# Side-chain swaps in an antibody against a glutaredoxin domain

The target is a glutaredoxin domain-containing protein from *Methylophaga*.

Target sequence: MGRLLIILGLFIGLSQLNLVQDVVNPPRDFSTLKYEPVVLYSTSWCGYCAKTRRFFERNKINYVEYDIEKSATAKREYDNLGGGGVPLVLVDRQLVRGYNPSLVVQFLDEFAAKTKQQAS

Starting antibody Fv, with heavy and light chains each numbered sequentially: VH: QVQLVQSGGEVKKPGASVKVSCKASGYTFTDDYISWVRQAPGQGLEWMGWIFVPVGRTNYEQKFQGRVTMTTDTSTGTAYMELRSLTSDDTAVYYCAREDFGDSDDDYYYGLDVWGQGTTVTVSS VL: DIQLTQSPDSLAVSLGERATINCKSSQSLYYSSTNKNDLAWYQQKPGQPPKLLIYWASTRASGVPDRFSGSGSGTDFTLTISSLQAEDVAVYYCQQTLKYPFTFGGGTKVDIK

Computed backbone of the complex, before any changes:
């Protein structure tokens, strides 16, 4: 099943978004996004997976999580992405290996820029 | 040895600003949340906000929105908190504190495990 | 916002006796992804910064004596000092770390009777 694609307005450029979020609604809130560009492949026991979940939740980043020990389909998808350890994160189909909030935010900003351009 | 060392105490007049520094040493200043907590004389602890060092994102308690700015300089391992438009109600000791997230699969934390020594800010006319 | 109410505001306890401090949260602090309660306890001695004692409601931080223990879940939490020592004279604070803003309780002052 393909992901639902959702709109632009939540991914205003980082500097402008940070200013608005600091004044009106910190932290950045991705929760109104109907499209979930973030996928987490994880296990229940993985400490860095817990760290990644907390990062997403504290920053109101919506995500879909698949436990690779509890879903054969998720394990196959994980292996097809090259495996290599959890957490494994996709942001708009771009791969982030391990715990890496900086790269996640970079890819989310790139996604926001692309969707803003498409809407114009 | 893990430490947070804060800048010295300051006396300010109402309407001024203060910027408190918090220098980290003895650990890698790249994976942490740094919280700022204040304590007015004879009062309890008040959480002001945090900065997430890896990406520079901040989260401020509502009463400080528009008056506080938290920043970091990763090249020097230093966090900063600036509080503007001071009133006498802002007289307090200001602490920085680290949230330890562990280096491995140990679920060792979810508390402020290292605290700075505190910076006394006195606001008087 | 999640409010934390500590009781009592102060207590006096004889050396070697048990001290019990309560913290009540306006909302459950249980986090299903970790099966932990996101509550911490701090000790603050006069003129010093706070020191982490307990996290996840019941886990002692490194270097904290065995006489300190945390218990409780959901909305009701307890810090127990099983045998009060002179160096335990301090103010004790609970803090929730489940939801922004990460509020503190009002503090409980513990003195020797």
């Amino acid at each position: 099943m393909g992901r639902l694609l959702i709109i632009l307005g939540l991914f205003i450029g980082l500097s402008q978004l940070n200013l608005v979020q600091d004044v009106v609604n910190p932290p950045r809130d991705f929760s109104t996004l109907k499209y979930e560009p973030v996928v987490l492949y994880s296990t229940s026991w993985c400490g860095y997976c817990a760290k990644t979940r907390r990062f997403f939740e504290r920053n109101k980043i919506n995500y879909v999580e698949y436990d690779i020990e509890k879903s054969a389909t998720a394990k196959r998808e994980y292996d097809n992405l090259g495996g290599g350890g959890v957490p494994l994160v996709l942001v708009d189909r771009q791969l982030v290996r391990g715990y890496n909030p900086s790269l996640v935010v970079q890819f989310l900003d790139e996604f926001a820029a692309k969707t803003k351009q498409q809407a114009s | 040895q893990v430490q947070l060392v804060q800048s010295g105490g300051e006396v300010k007049k109402p309407g001024a600003s203060v910027k408190v520094s918090c220098k980290a040493s003895g650990y890698t200043f790249t994976d942490d949340y740094i919280s700022w907590v204040r304590q007015a004389p004879g009062q309890g602890l008040e959480w002001m906000g945090w900065i997430f060092v890896p990406v520079g994102r901040t989260n401020y308690e509502q009463k400080f929105q528009g008056r506080v700015t938290m920043t970091t300089d990763t090249s020097t391992g230093t966090a900063y908190m600036e509080l503007r438009s001071l009133t006498s109600d802002d007289t307090a000791v200001y602490y920085c504190a680290r949230e330890d997230f562990g280096d491995s699969d140990d679920d060792y934390y979810y508390g402020l495990d290292v605290w700075g020594q505190g910076t006394t800010v006195t606001v008087s006319s | 916002d999640i409010q934390l109410t500590q009781s009592p505001d102060s207590l006096a306890v004889s050396l070697g006796e048990r001290a019990t401090i309560n913290c009540k949260s306006s909302q459950s602090l249980y986090y299903s992804s970790t099966n932990k309660n996101d509550l911490a306890w701090y000790q603050q001695k006069p003129g010093q910064p706070p020191k982490l004692l307990i996290y996840w409601a019941s886990t002692r931080a490194s270097g904290v004596p065995d006489r300190f223990s945390g218990s409780g879940s959901g909305t009701d939490f307890t810090l127990t000092i099983s045998s009060l020592q002179a160096e335990d004279v301090a103010v004790y604070y609970c803090q929730q770390t489940l939801k922004y803003p990460f509020t503190f309780g009002g503090g409980t002052k513990v003195d020797i009777k």

All structures and outcomes here are computed predictions, untested by experiment.

## Light Thr34Val

Light Thr34, in CDR-L1, has no steady contact with the target. Does replacing its hydroxyl with a methyl group matter?

The candidate ranks better and becomes the working design. The valine grazes target Ala50, and neighboring light Ser33 gains a hydrogen bond to target Arg53. A nonpolar side chain may sit more comfortably beside alanine and help settle the loop.

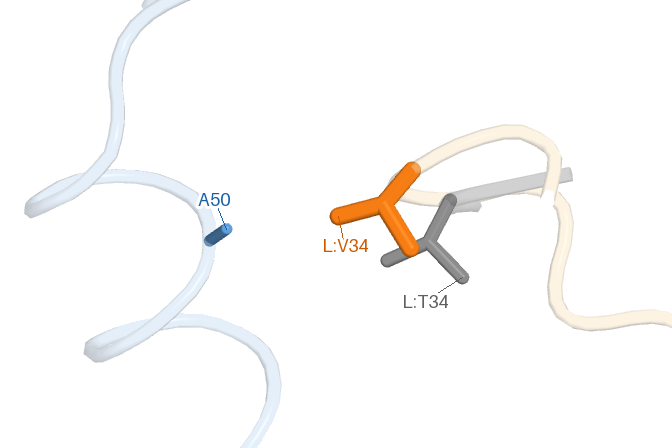
Light Thr34Val beside target Ala50, with the old side chain gray, the new one orange and the target blue. Only one of the repeated predictions is pictured each time, with dashes for its possible hydrogen bonds; only those that persist from model to model count as bonds in the text.

## Light Asp38Gln

Light Asp38, in CDR-L1, forms a salt bridge with target Arg54. Can neutral glutamine stand in?

Predicted affinity is far lower, and the aspartate stays. The candidate has no reliable pose in which to read new contacts. Glutamine can hydrogen-bond, but it is longer and uncharged, so the lost charge pair is the likely cause.

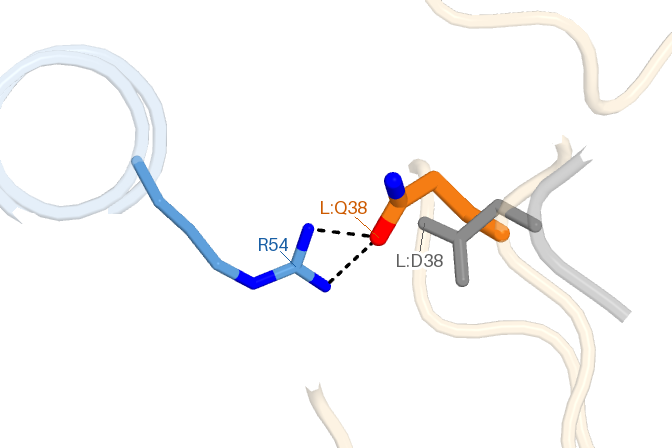
Light Asp38Gln with target Arg54.

## Heavy Arg57Lys, heavy Tyr110Phe and light Thr97Val

Heavy Arg57 (CDR-H2) hydrogen-bonds to the target's Asn59 and Arg28 backbone and touches its Phe30. Heavy Tyr110 (CDR-H3) rests against target Arg54, to which light Thr97 (CDR-L3) makes a backbone hydrogen bond. How do three conservative swaps fare together?

The calculation disfavors them, and none is kept. Both backbone bonds survive, the lysine touches target Pro27, Arg28 and Asn59, and the phenylalanine meets target Ala50 and Arg54. However, the hydrogen bonds to target Asn59 and Arg53 disappear, as do contacts with target Phe30 and Pro101. These losses may explain the result, though no single swap can be blamed.

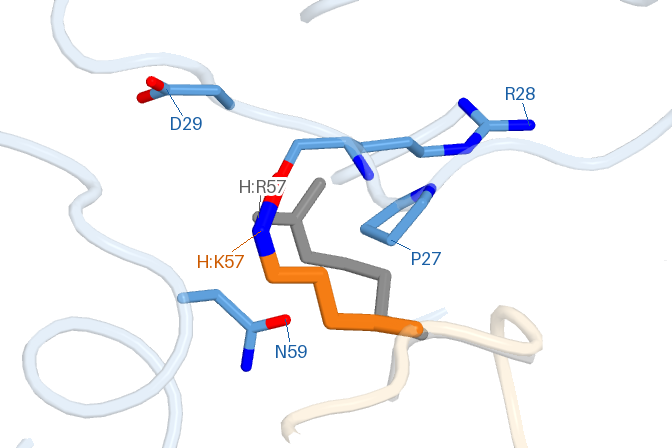
Heavy Arg57Lys near target Pro27, Arg28, Asp29 and Asn59, with the old binder laid onto the new pose.

## Heavy Tyr108Phe

Heavy Tyr108, in CDR-H3, lies against target Ala50. What happens when its ring loses the hydroxyl?

The predicted effect is positive, and the swap is carried forward. The ring now touches target Lys51 as well as Ala50, although heavy Val55 loses contact with target Pro101. An alanine methyl and the hydrocarbon stem of a lysine plausibly suit a less polar ring.

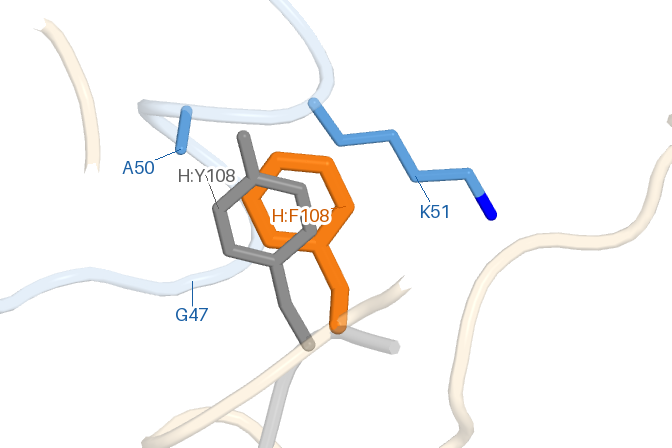
Heavy Tyr108Phe with target Gly47, Ala50 and Lys51.

## Heavy Tyr110Phe

In the working design, heavy Tyr110 now has no consistent target contact. What does removing this hydroxyl do on its own?

This candidate ranks worse and is set aside. The phenylalanine lies against target Arg54, heavy Phe108 reaches target Gly47, and light Thr97 gains a hydrogen bond to target Arg54. These gains do not explain the decline, a reminder that added contacts need not improve a design.

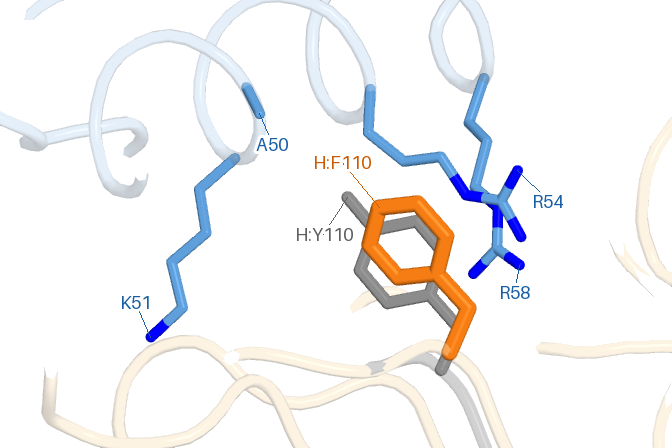
Heavy Tyr110Phe with target Ala50, Lys51, Arg54 and Arg58.

## Light Asp38Tyr

Aromatic rings can stack against arginine. Could tyrosine replace the salt bridge between light Asp38 and target Arg54?

The candidate is expected to be a far weaker binder and is dropped. It cannot be placed on the target with confidence. Since glutamine and tyrosine both fare so poorly, this site probably needs aspartate's negative charge, its small size, or both.

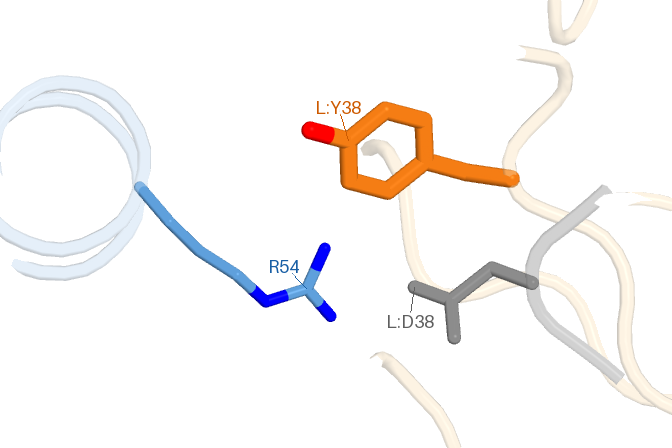
Light Asp38Tyr with target Arg54.

## Heavy Phe101Trp

Heavy Phe101, in CDR-H3, leans on target Lys51. How does a larger ring system fare here?

Predicted affinity is higher, so tryptophan joins the working design. It makes a backbone hydrogen bond to target Lys51 and touches target Lys51, Arg54, Phe55 and Arg58, while heavy Asp105 gains contact with target Gly47. The broader indole appears to span successive turns of the target helix, covering surface that phenylalanine leaves unused.

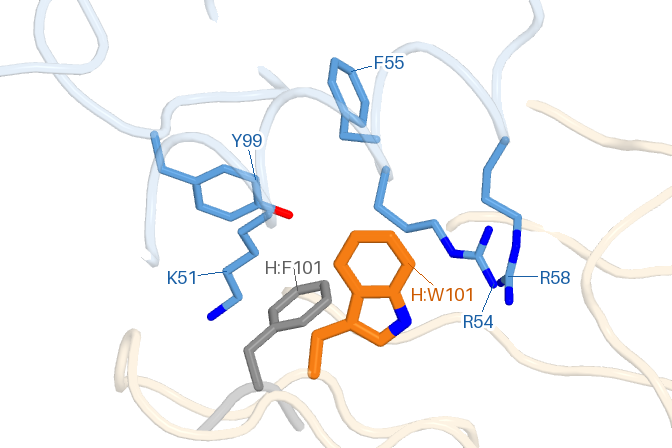
Heavy Phe101Trp among target Lys51, Arg54, Phe55, Arg58 and Tyr99.

## Light Tyr31Gln

Light Tyr31, in CDR-L1, lies against target Arg54 and Glu57 and hydrogen-bonds to the latter. Can glutamine, also a hydrogen-bond donor, do the same job?

The swap is strongly disfavored by the calculation, and tyrosine remains. No trustworthy pose emerges. The ring probably both supplies a flat packing surface and holds the hydroxyl within reach of the glutamate, which a shorter, flexible amide would struggle to copy.

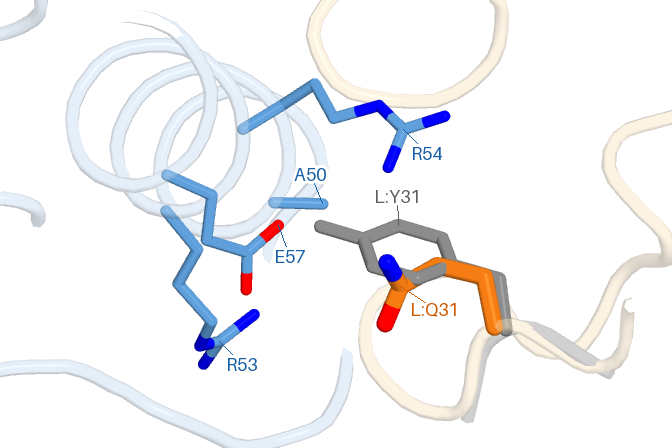
Light Tyr31Gln laid onto the earlier design's pose, with target Ala50, Arg53, Arg54 and Glu57.

## Heavy Tyr110Arg

Heavy Tyr110 is again touching target Arg54 in the working design. What follows from putting a positive charge there?

The ranking is about the same, and the swap is not adopted. The new arginine finds no steady partner on the target and may avoid repulsion by pointing away. The tyrosine's contact seems to contribute little.

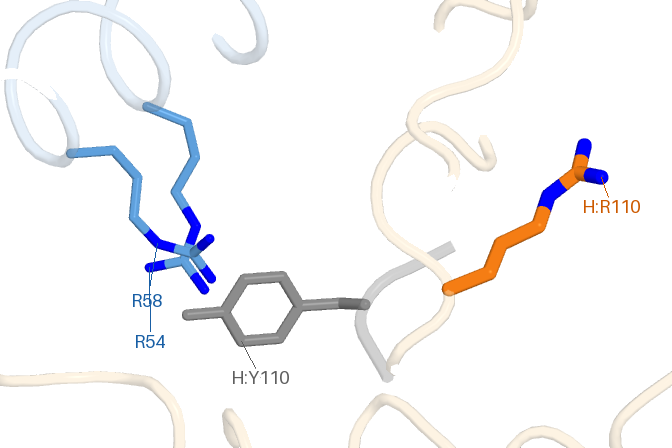
Heavy Tyr110Arg with target Arg54 and Arg58.

## Heavy Asp106Leu and heavy Tyr110Pro

Within CDR-H3, heavy Asp106 has no lasting target contact, while heavy Tyr110 meets target Arg54. What do leucine and proline do in their places?

The pair is favored by the calculation, and both are kept. The leucine has no steady contact either, and the proline only brushes target Arg54 and Arg58. Heavy Trp101 trades contact with target Arg58 for target Tyr99, and heavy Val55 regains target Pro101. The benefit may come from a reshaped or stiffer loop, but it cannot be assigned to either swap.

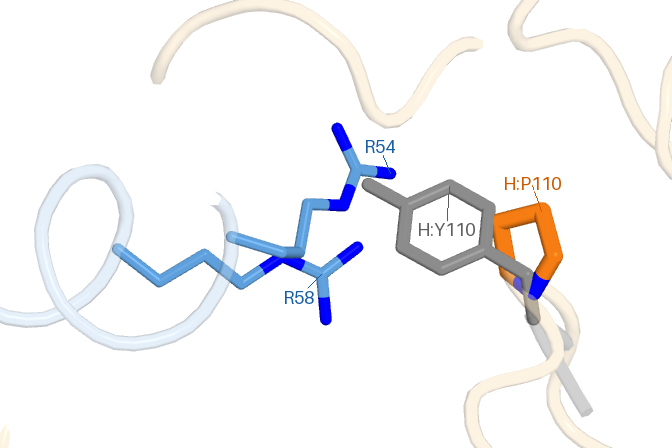
Heavy Tyr110Pro with target Arg54 and Arg58.

## Heavy Phe52Leu

Heavy Phe52, in CDR-H2, sits against target Phe55 and Pro101. Is a smaller hydrophobic side chain enough?

The predicted effect is negative, so phenylalanine stays. The leucine only skims target Phe55 and Asn59. Heavy Val55 loses target Pro101 and heavy Trp101 loses target Tyr99, while new contacts from heavy Asp31 and heavy Trp50 evidently fail to compensate. This nonpolar patch seems to need the reach and flat face of a ring.

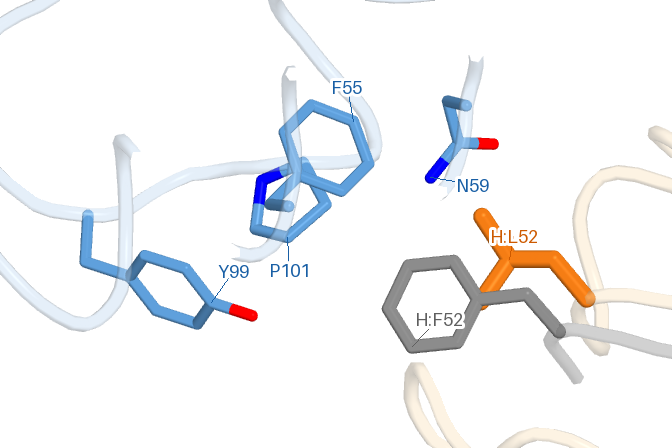
Heavy Phe52Leu with target Phe55, Asn59, Tyr99 and Pro101.

## Heavy Asp105Pro

Heavy Asp105, in CDR-H3, touches target Gly47 and Tyr48. What is the effect of a rigid, uncharged proline?

Predicted affinity is essentially unchanged, and the working design keeps aspartate. Proline touches the same residues, suggesting that this contact does not depend on charge.

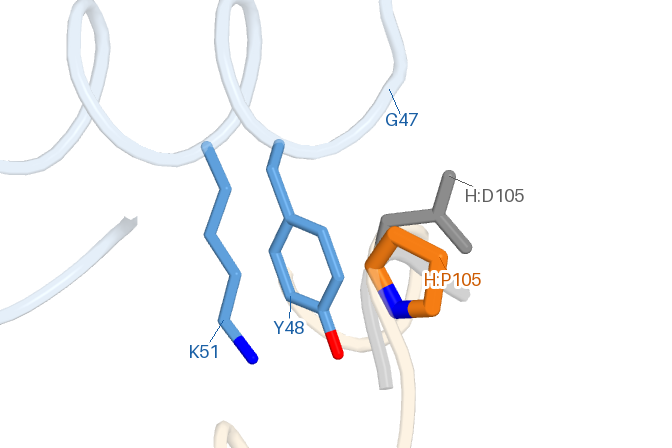
Heavy Asp105Pro with target Gly47, Tyr48 and Lys51.

## Heavy Ser104Asp, heavy Phe108Tyr and light Ser33Asn

Heavy Ser104, in CDR-H3, makes a backbone hydrogen bond to target Lys51. Heavy Phe108 touches target Ala50, Lys51 and Arg54, and light Ser33 hydrogen-bonds to target Arg53. How does a more polar trio compare?

It ranks worse, and all three swaps are discarded. The aspartate's backbone bond goes to target Tyr48 instead, the tyrosine retains only target Arg54, and the asparagine touches target Arg53 without a hydrogen bond. Elsewhere, heavy Arg57 gains contacts and light Tyr100 loses target Lys60. The reduced packing fits the earlier preference for heavy Phe108, though the other swaps may share the blame.

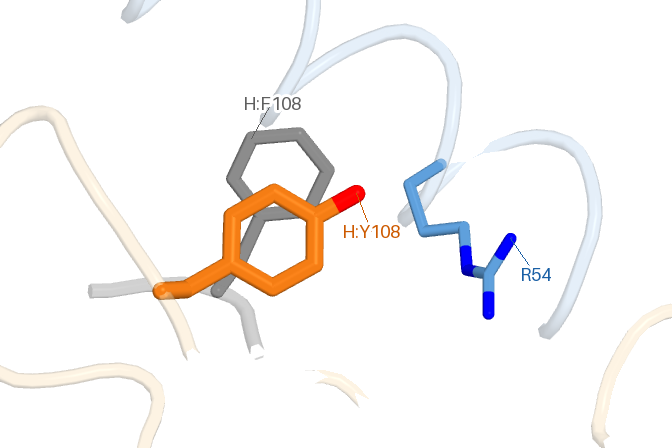
Heavy Phe108Tyr beside target Arg54, with the old binder laid onto the new pose.

## Heavy Val55Ile, heavy Gly56Asp and light Tyr100Glu

In CDR-H2, heavy Val55 touches target Pro101 and Val105, and heavy Gly56 has no steady contact. Light Tyr100, in CDR-L3, lies against target Arg58 and Lys60 and hydrogen-bonds to that arginine's backbone. What comes of a longer branched side chain and two new acids?

The candidate is expected to be a stronger binder and becomes the working design. Isoleucine keeps valine's contacts and adds a backbone hydrogen bond to target Arg28, while heavy Pro54 gains one to target Ser102. The aspartate has no steady partner, the glutamate just grazes target Arg58, and heavy Ser104 and Asp105 lose contacts. A snugger CDR-H2 could be responsible, as could added negative charge near a basic surface; the candidate does not separate them.

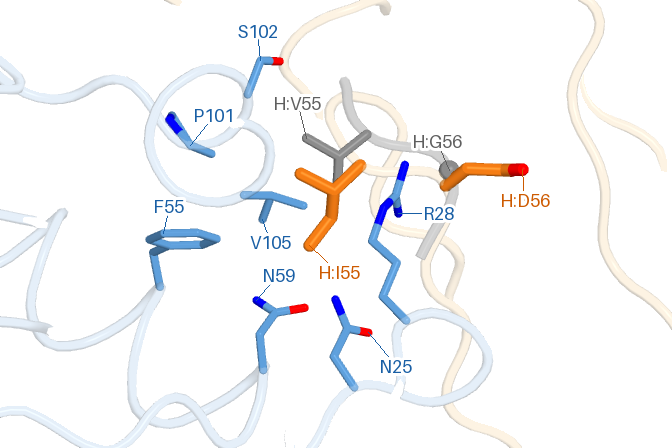
Heavy Val55Ile and heavy Gly56Asp with target residues including Arg28, Pro101, Ser102 and Val105.

## Heavy Phe52Val, heavy Arg57Thr and heavy Glu99Gln

Heavy Phe52 touches target Phe55 and Pro101. Heavy Arg57 now touches target Asn59 and hydrogen-bonds to the backbone of target Arg58, whose side chain forms a salt bridge with heavy Glu99 of CDR-H3. What happens with two smaller side chains and an amide in place of the acid?

The candidate ranks far worse and is not kept. Its pose is too uncertain to interpret. Losing both the aromatic packing and the salt bridge is a plausible cause, but the share of each swap is unknown.

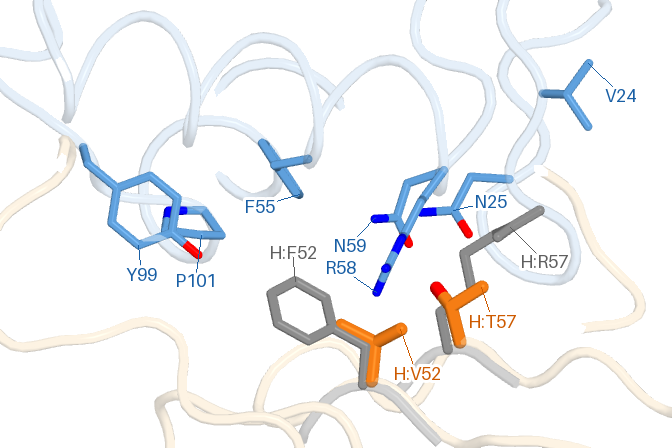
Heavy Arg57Thr and heavy Phe52Val laid onto the earlier design's pose, near target Phe55, Arg58, Asn59 and Pro101.

## Heavy Arg57His

Heavy Arg57 contacts target Asn59 and the backbone of target Arg58. How does a shorter, mostly neutral histidine compare?

The predicted effect is neutral, and arginine stays. Histidine touches the target's Pro27 and Asn59 and hydrogen-bonds to its Asn59 and Arg28 backbone. One set of polar contacts appears to substitute for another.

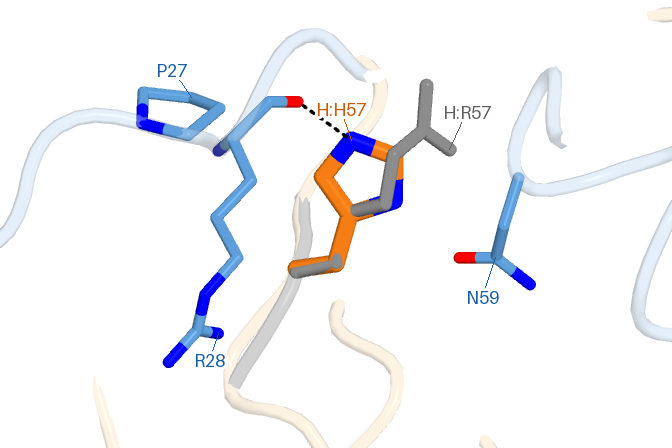
Heavy Arg57His near target Pro27, Arg28 and Asn59, with the old binder laid onto the new pose.

## The resulting design and what the target wants

The best design overall carries heavy Val55Ile, Gly56Asp, Phe101Trp, Asp106Leu, Tyr108Phe and Tyr110Pro, with light Thr34Val and Tyr100Glu. It ranks far better than the start, and its interface is predicted with confidence.

Final sequence: VH: QVQLVQSGGEVKKPGASVKVSCKASGYTFTDDYISWVRQAPGQGLEWMGWIFVPIDRTNYEQKFQGRVTMTTDTSTGTAYMELRSLTSDDTAVYYCAREDWGDSDLDFYPGLDVWGQGTTVTVSS VL: DIQLTQSPDSLAVSLGERATINCKSSQSLYYSSVNKNDLAWYQQKPGQPPKLLIYWASTRASGVPDRFSGSGSGTDFTLTISSLQAEDVAVYYCQQTLKEPFTFGGGTKVDIK

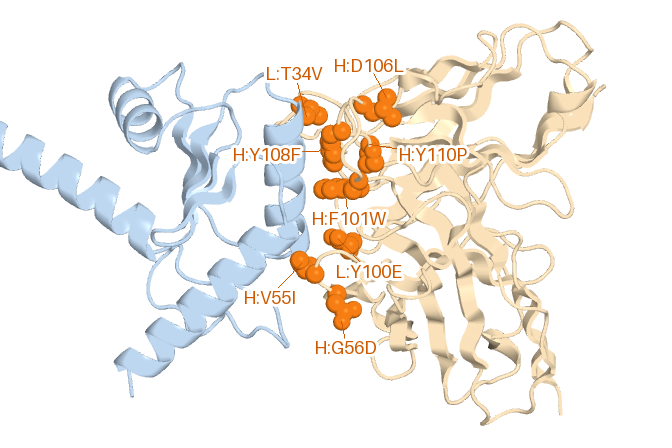
The whole final complex, with the target pale blue, the binder pale orange and side chains that differ from the start as orange spheres.

The predictions favor a binder that meets the target's basic helix with well-placed acids: light Asp38 against target Arg54, and heavy Glu99 against target Arg58, although the latter is never swapped alone. Along the same helix they favor broad rings, with heavy Trp101 and Phe108 over target Lys51 and Arg54, and light Tyr31 offering its hydroxyl to target Glu57. Nearby, light Ser33 supplies a small polar partner for target Arg53, and nonpolar valine is preferred to threonine at light position 34.

On the hydrophobic patch of target Phe55, Pro101 and Val105, the favored design places aromatic heavy Phe52 beside branched heavy Ile55. Heavy positions 57 and 105 accept some variation, and heavy position 110 does not need a ring.

The predictions argue against replacing light Asp38 with a larger neutral residue, removing the ring of light Tyr31, shrinking heavy Phe52, or putting phenylalanine at heavy position 110.